Q: The target is PurS, a bacterial subunit of phosphoribosylformylglycinamidine synthase.

Target sequence: MTGSTWLARVIVTPKPVVNDPQGLTVAQGLRTLGFDEVAEVRVGKYVEIRVTAEHKREARERVEEMCRKLLANHVIEDFRFEVEEAPAPAEVPSG

Starting binder: GLEEARREAEELLREYREGRFDIEKARRFVRKYIPAGIVSWPLRDLEYVEMDRKGSPEERELGYETLENVIERAENLVEAAQ

Computed backbone of the complex, before any changes:
Amino acid sequence: MTGSTWLARVIVTPKPVVNDPQGLTVAQGLRTLGFDEVAEVRVGKYVEIRVTAEHKREARERVEEMCRKLLANHVIEDFRFEVEEAPAPAEVPSG
Amino acid sequence: GLEEARREAEELLREYREGRFDIEKARRFVRKYIPAGIVSWPLRDLEYVEMDRKGSPEERELGYETLENVIERAENLVEAAQ
């Protein structure tokens, strides 16, 4: 397999101006369980993706496409991600 | 396949514009075409659609666009599986 492995850490959240019906339900659930101090809950998604690419720019472009095609609904969600070179797998020292 | 998914999607969009959106029908569409492992995400989006369709003209338009995105992701997955 040609290229390096990159780790993308992706965060997808509802846009600030969009009501979050799941957040409202979670907030109600927390208050039912006794957490009356809860003012607001916003619920997002966190996804870790390992990709193979020769360069960081290529990895970023592919991850952005993944966000637009699957991970986020761009109408109601924002996404952001950071890409870093993935650590090499732990290797057993070869004799 | 994709042709069937497109026909069903067009019906959902038409029904939305005509004020006849049925969230259970939309949920069946999502479950039919989106793998179970990721189905919860577009199902959550449908909650936004349901809320927004009952709102202002601007919110109703946002709901339509949200539904379009749900459909687009489903169609992309169906097309890729062929």

A: Every structure and outcome here is computed, not measured in an assay.

Q: Where is the binder's N69D variant predicted to land relative to the starting design?

A: Far below it. On helix 4, binder N69 lies against target N73 and hydrogen-bonds to it. With aspartate there, the binder cannot be placed reliably, so there are no new contacts to explain the drop. The starting design remains the incumbent, the best so far.

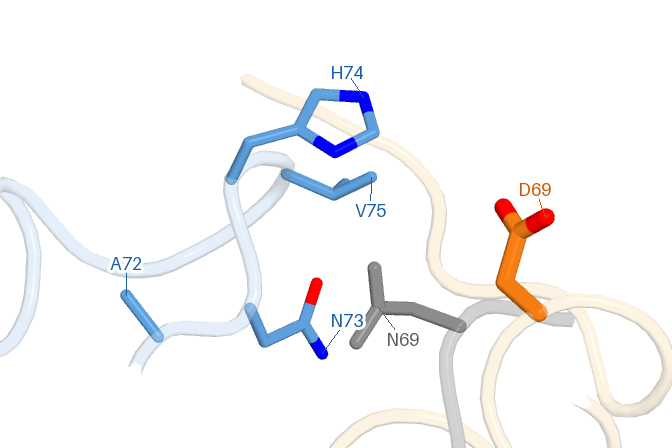
N69D near target A72, N73, H74 and V75, with the old side chain gray, the new one orange and target residues blue. These views use one predicted model apiece and draw its polar contacts as dashes; a bond that most other predictions lack is treated as absent in the text.

Q: Pick the word for predicted binding with D52F: stronger or weaker?

A: Stronger. Binder D52, on helix 3, has no steady partner, whereas phenylalanine rests against target V18 and I76. Covering these nonpolar side chains plausibly outweighs a lost contact between binder L62 and target V75. D52F is carried forward.

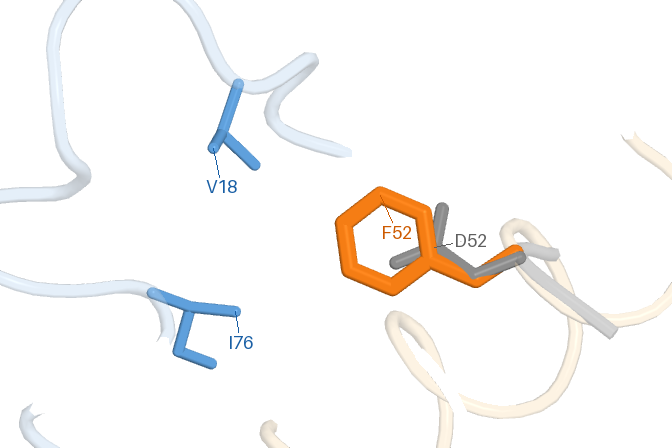
D52F with target V18 and I76.

Q: Would you expect I34V/P42F to improve, impair or maintain binding?

A: It is expected to improve binding. Binder loop position 34 makes no steady contact either way. On helix 3, F42 reaches target L70, which proline did not. Binder R73 also gains contact with target A72 and N73, and binder N76 hydrogen-bonds to the backbone of target K69. The new ring may be responsible, but this trial cannot separate the changes. Both join the incumbent.

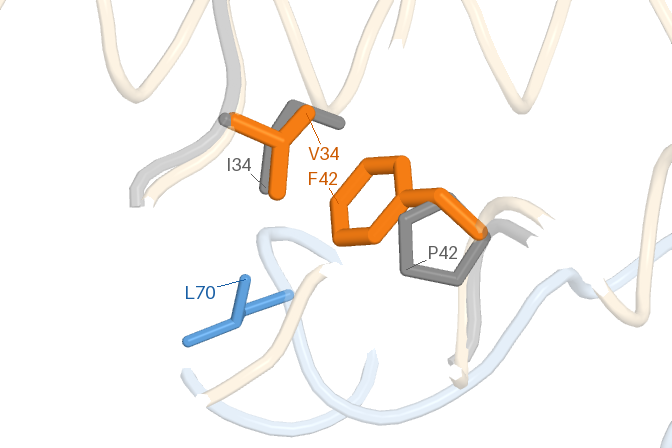
I34V/P42F with target L70.

Q: True or false: the L77T variant and the incumbent are predicted to bind about equally.

A: True. Binder L77, on helix 4, leans on target L70, while the smaller threonine only grazes it. Loosening that contact appears to cost little, and the incumbent stays.

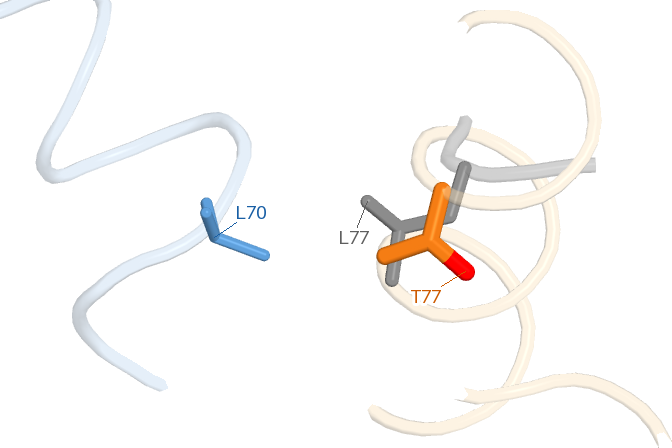
L77T with target L70.

Q: Could L77K boost the modelled affinity?

A: No, it is predicted to reduce it. Lysine still touches target L70, so the contacts alone don't explain the loss. Since threonine is tolerated, the trouble may be a charge beside a nonpolar patch. The binder keeps L77.

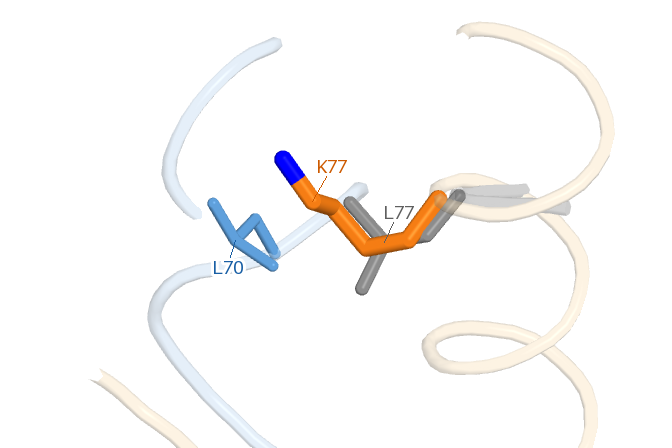
L77K with target L70.

Q: Where does F52L land relative to the incumbent?

A: On par, in the prediction. In the incumbent, F52 sits against target I76, which leucine scarcely reaches. A smaller hydrophobic side chain seems sufficient, but offers no gain, so F52 stays.

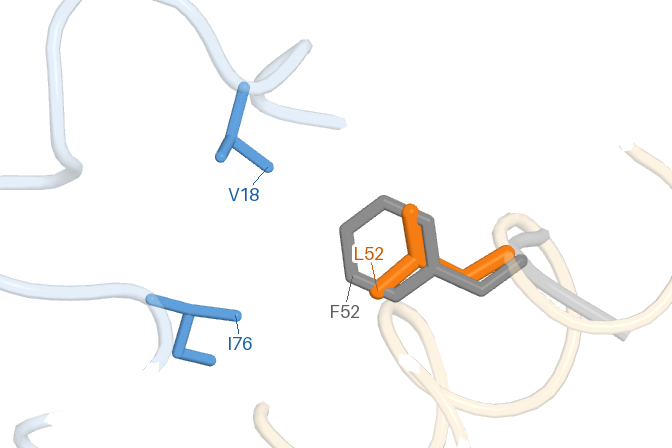
F52L with target V18 and I76.

Q: Is computed binding stronger or weaker with V34I/M51Q?

A: Neither; it is about equal. Binder position 34 still has no steady partner. Glutamine at 51 meets target N19 as methionine does, and binder Y48 gains a hydrogen bond to that residue's backbone. Restoring isoleucine without evident cost suggests that I34V mattered little, though it is again paired with another change. Neither is kept.

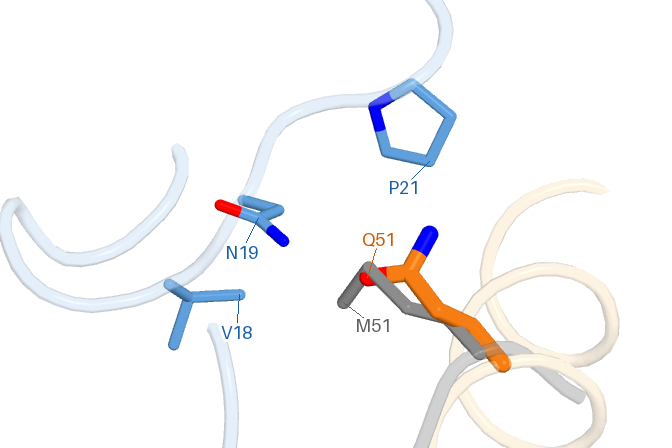
M51Q with target V18, N19 and P21.

Q: Estimate whether T66F improves, impairs or maintains binding.

A: It is predicted to impair binding severely. Binder T66, on helix 4, makes a backbone hydrogen bond with target N73 and nestles against target I76. Phenylalanine touches target V75 and I76, but that bond disappears. Binder D45 also loses its packing against target N73 and I76, and binder F52 parts from I76. The bulky ring probably crowds its neighbours off the surface. T66 stays.

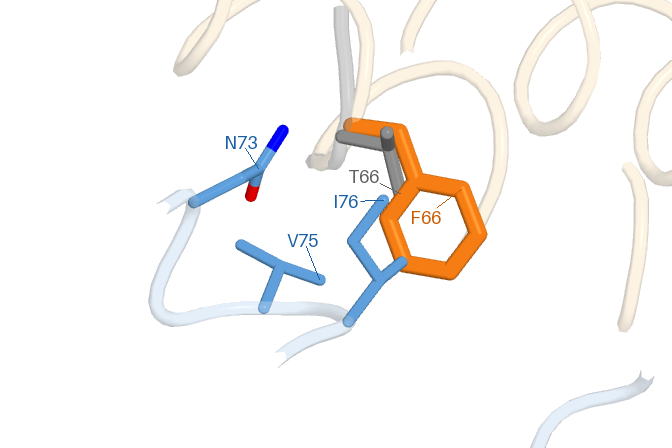
T66F with target N73, V75 and I76.

Q: Claim: the W41Y/E65V variant and the incumbent bind about equally in the prediction. True or false?

A: False; the variant is predicted to bind far worse. Binder W41, on helix 3, spans target K45, V47 and L71, while the smaller tyrosine misses V47. Binder position 65 touches target V75 with either side chain, and binder N76 loses its bond to the target K69 backbone. Reduced ring coverage is a plausible cause, but removing the glutamate could matter too. Both changes are dropped.

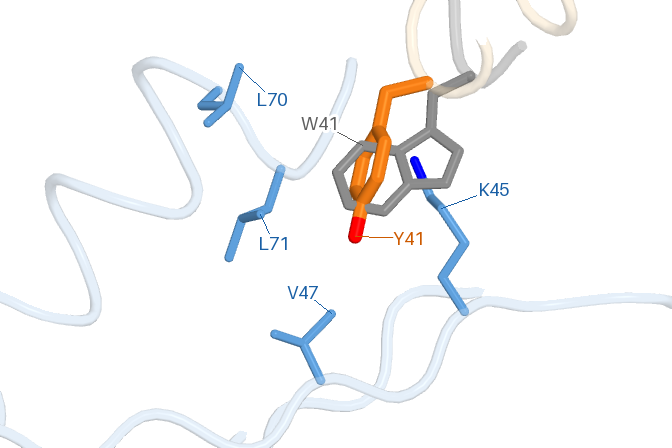
W41Y with target K45, V47, L70 and L71.

Q: Could V39A/N69Y raise the expected affinity?

A: No, it is predicted to lower it. Binder position 39 has no steady contact before or after. Binder N69 hydrogen-bonds to target N73 and H74; tyrosine lies against both but bonds to the backbone of target R68 instead. Binder R73 loses target A72, and binder N76 loses its bond to target K69. The larger residue may disturb this polar network, though its effect isn't isolated. The incumbent stands.

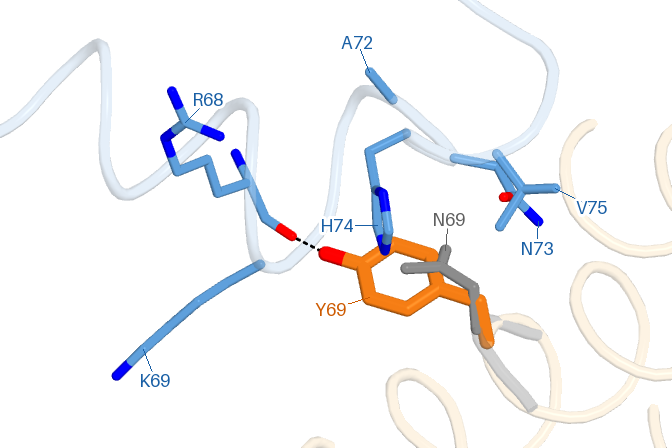
N69Y with target R68, K69, A72, N73, H74 and V75.

Q: Where does I38Y fall against the incumbent?

A: Level with it, as modelled. Either side chain at this binder loop position rests on target L70. The bond from binder N76 to the target K69 backbone goes without evident penalty, so its loss alone probably doesn't explain the earlier drops. I38 stays.

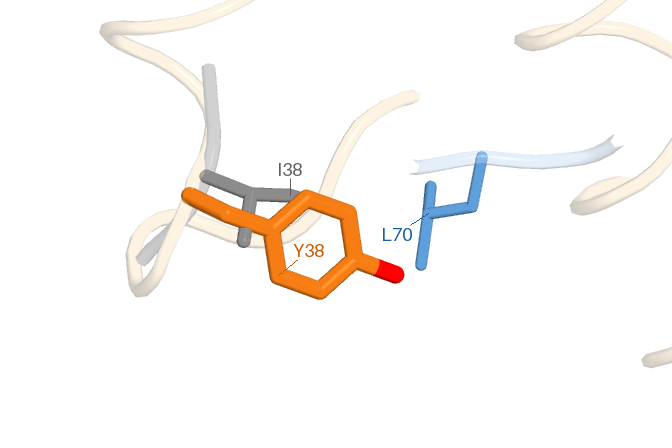
I38Y with target L70.

Q: Stronger or weaker: which describes predicted binding with N69S?

A: Neither; it is about the same. Serine keeps the hydrogen bond to target N73 while giving up asparagine's packing there and its bond to target H74. A small polar side chain appears to be enough. The binder retains N69.

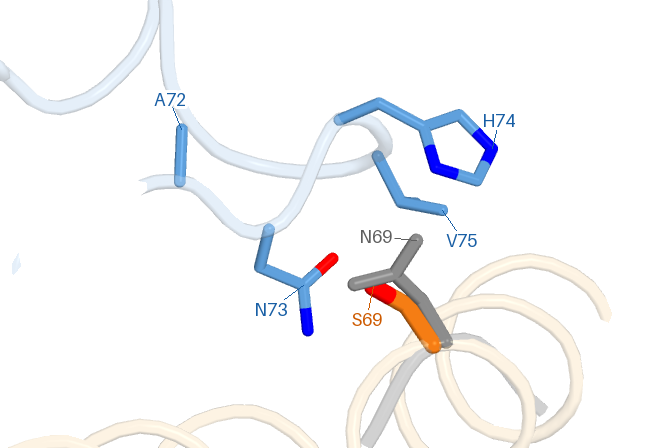
N69S with target A72, N73, H74 and V75.

Q: Should E47T improve, impair or maintain binding?

A: It is expected to maintain it. Glutamate and threonine at this helix 3 position both lie against target P21, a contact that seems to need no charge. The incumbent is unchanged.

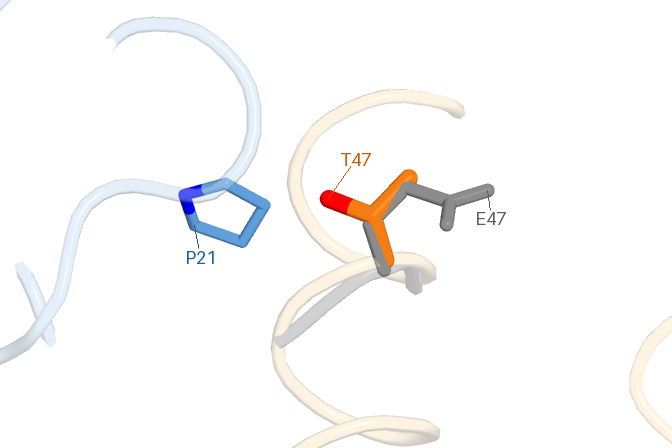
E47T with target P21.

Q: True or false: L62M/N69D leaves predicted binding about equal to the incumbent's.

A: True. Leucine and methionine at binder position 62 both just brush target V75. Binder D69 keeps asparagine's hydrogen bonds to target N73 and H74, and adds packing against H74 and a bond to its backbone. N69D fared far worse in the starting design, so its effect apparently depends on the surrounding sequence, though which difference matters is unclear. Neither change is adopted.

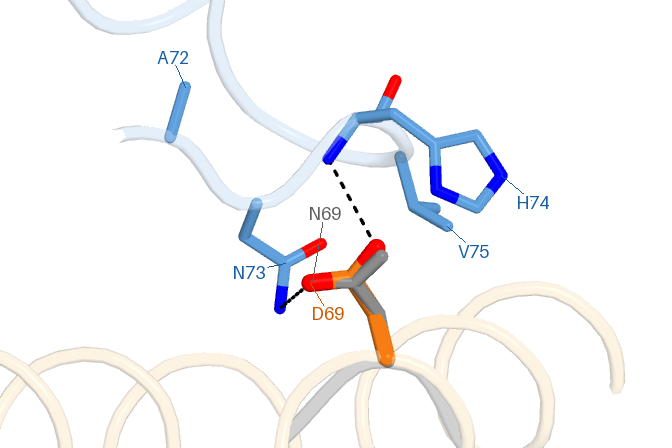
N69D with target A72, N73, H74 and V75.

Q: Could F42V strengthen the modelled binding?

A: No, it is predicted to weaken it. Valine loses phenylalanine's contact with target L70. Binder L77 also leaves that leucine, binder R73 leaves target A72, and binder N76 loses its bond to target K69. A new hydrogen bond from binder W41 to the target L71 backbone evidently doesn't compensate. As neither proline nor valine reaches L70, this single change supports a role for the larger side chain. F42 stays.

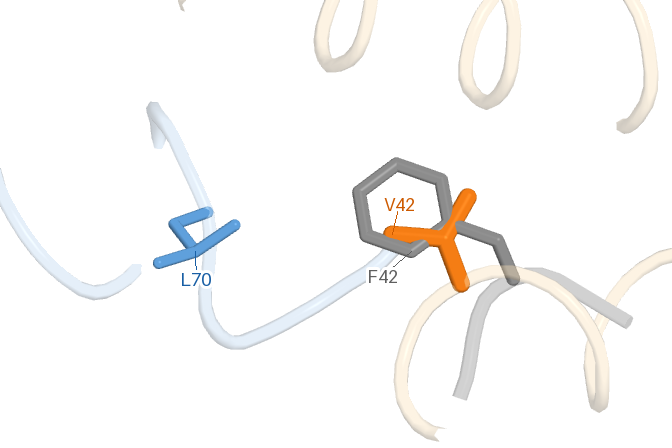
F42V with target L70.

Q: Where does Y48L stand relative to the incumbent?

A: About even, by the prediction. Binder Y48, on helix 3, covers target V18, D20, P21 and I76, and leucine keeps all but D20. The nonpolar contacts seem to matter more than the ring or its hydroxyl. Y48 is retained.

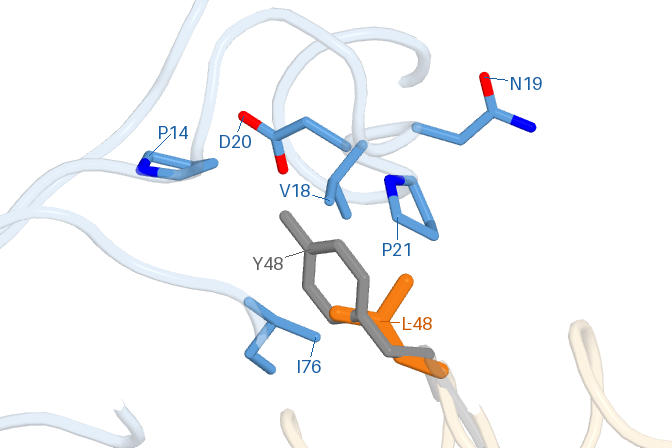
Y48L with target P14, V18, N19, D20, P21 and I76.

Q: Pick the word for computed binding with T66V/N69Y: stronger or weaker?

A: Weaker. Binder V66 touches target V75 and I76 but lacks the backbone hydrogen bond with target N73 seen with threonine. Binder Y69 again trades the bonds to target N73 and H74 for one to the target R68 backbone. Binder D45 slips off target I76, and binder R73 off target A72 and N73. Either change could be unsettling this region, and neither is kept.

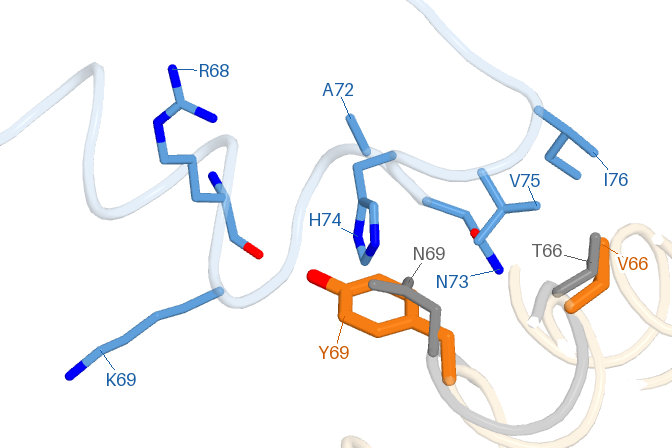
T66V/N69Y with target R68, K69, A72, N73, H74, V75 and I76.

Q: Which design is best overall?

A: The incumbent carrying I34V/P42F/D52F. Its interface is modelled with confidence, and it is predicted to bind far better than the starting design.

Final binder: GLEEARREAEELLREYREGRFDIEKARRFVRKYVPAGIVSWFLRDLEYVEMFRKGSPEERELGYETLENVIERAENLVEAAQ

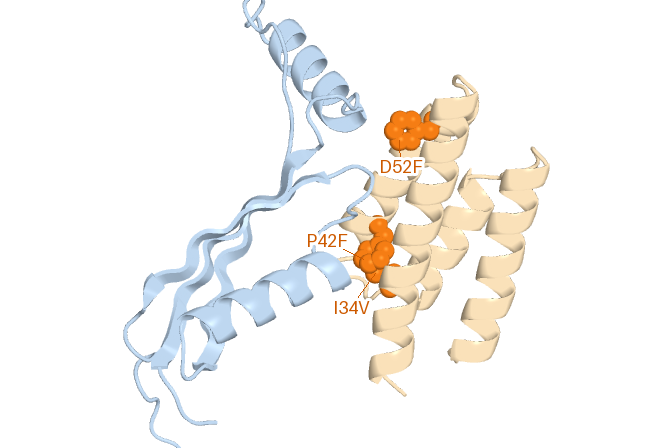
The whole final complex, with the target pale blue, the binder pale orange and the I34V/P42F/D52F side chains as orange spheres.

Q: What does this target want from a binder?

A: The predictions favor hydrophobic cover for target L70 and I76, supplied from binder helix 3. That means phenylalanine rather than valine at 42, phenylalanine or leucine at 52, and tyrosine or leucine at 48. They also favor keeping binder W41 across target K45, V47 and L71, although that evidence comes from a paired change. Binder R44 forms a salt bridge with target D20, and binder D45 and R73 both engage target N73, but none of these is tested directly.

On helix 4, the predictions favor compact polar residues facing the target loop around N73: threonine at 66, and asparagine or serine at 69, with aspartate tolerated only in some sequence contexts. Binder positions 38 and 47 have some latitude. The predictions argue against phenylalanine at 66, lysine at 77 beside target L70 and, less certainly because it never appears alone, tyrosine at 69.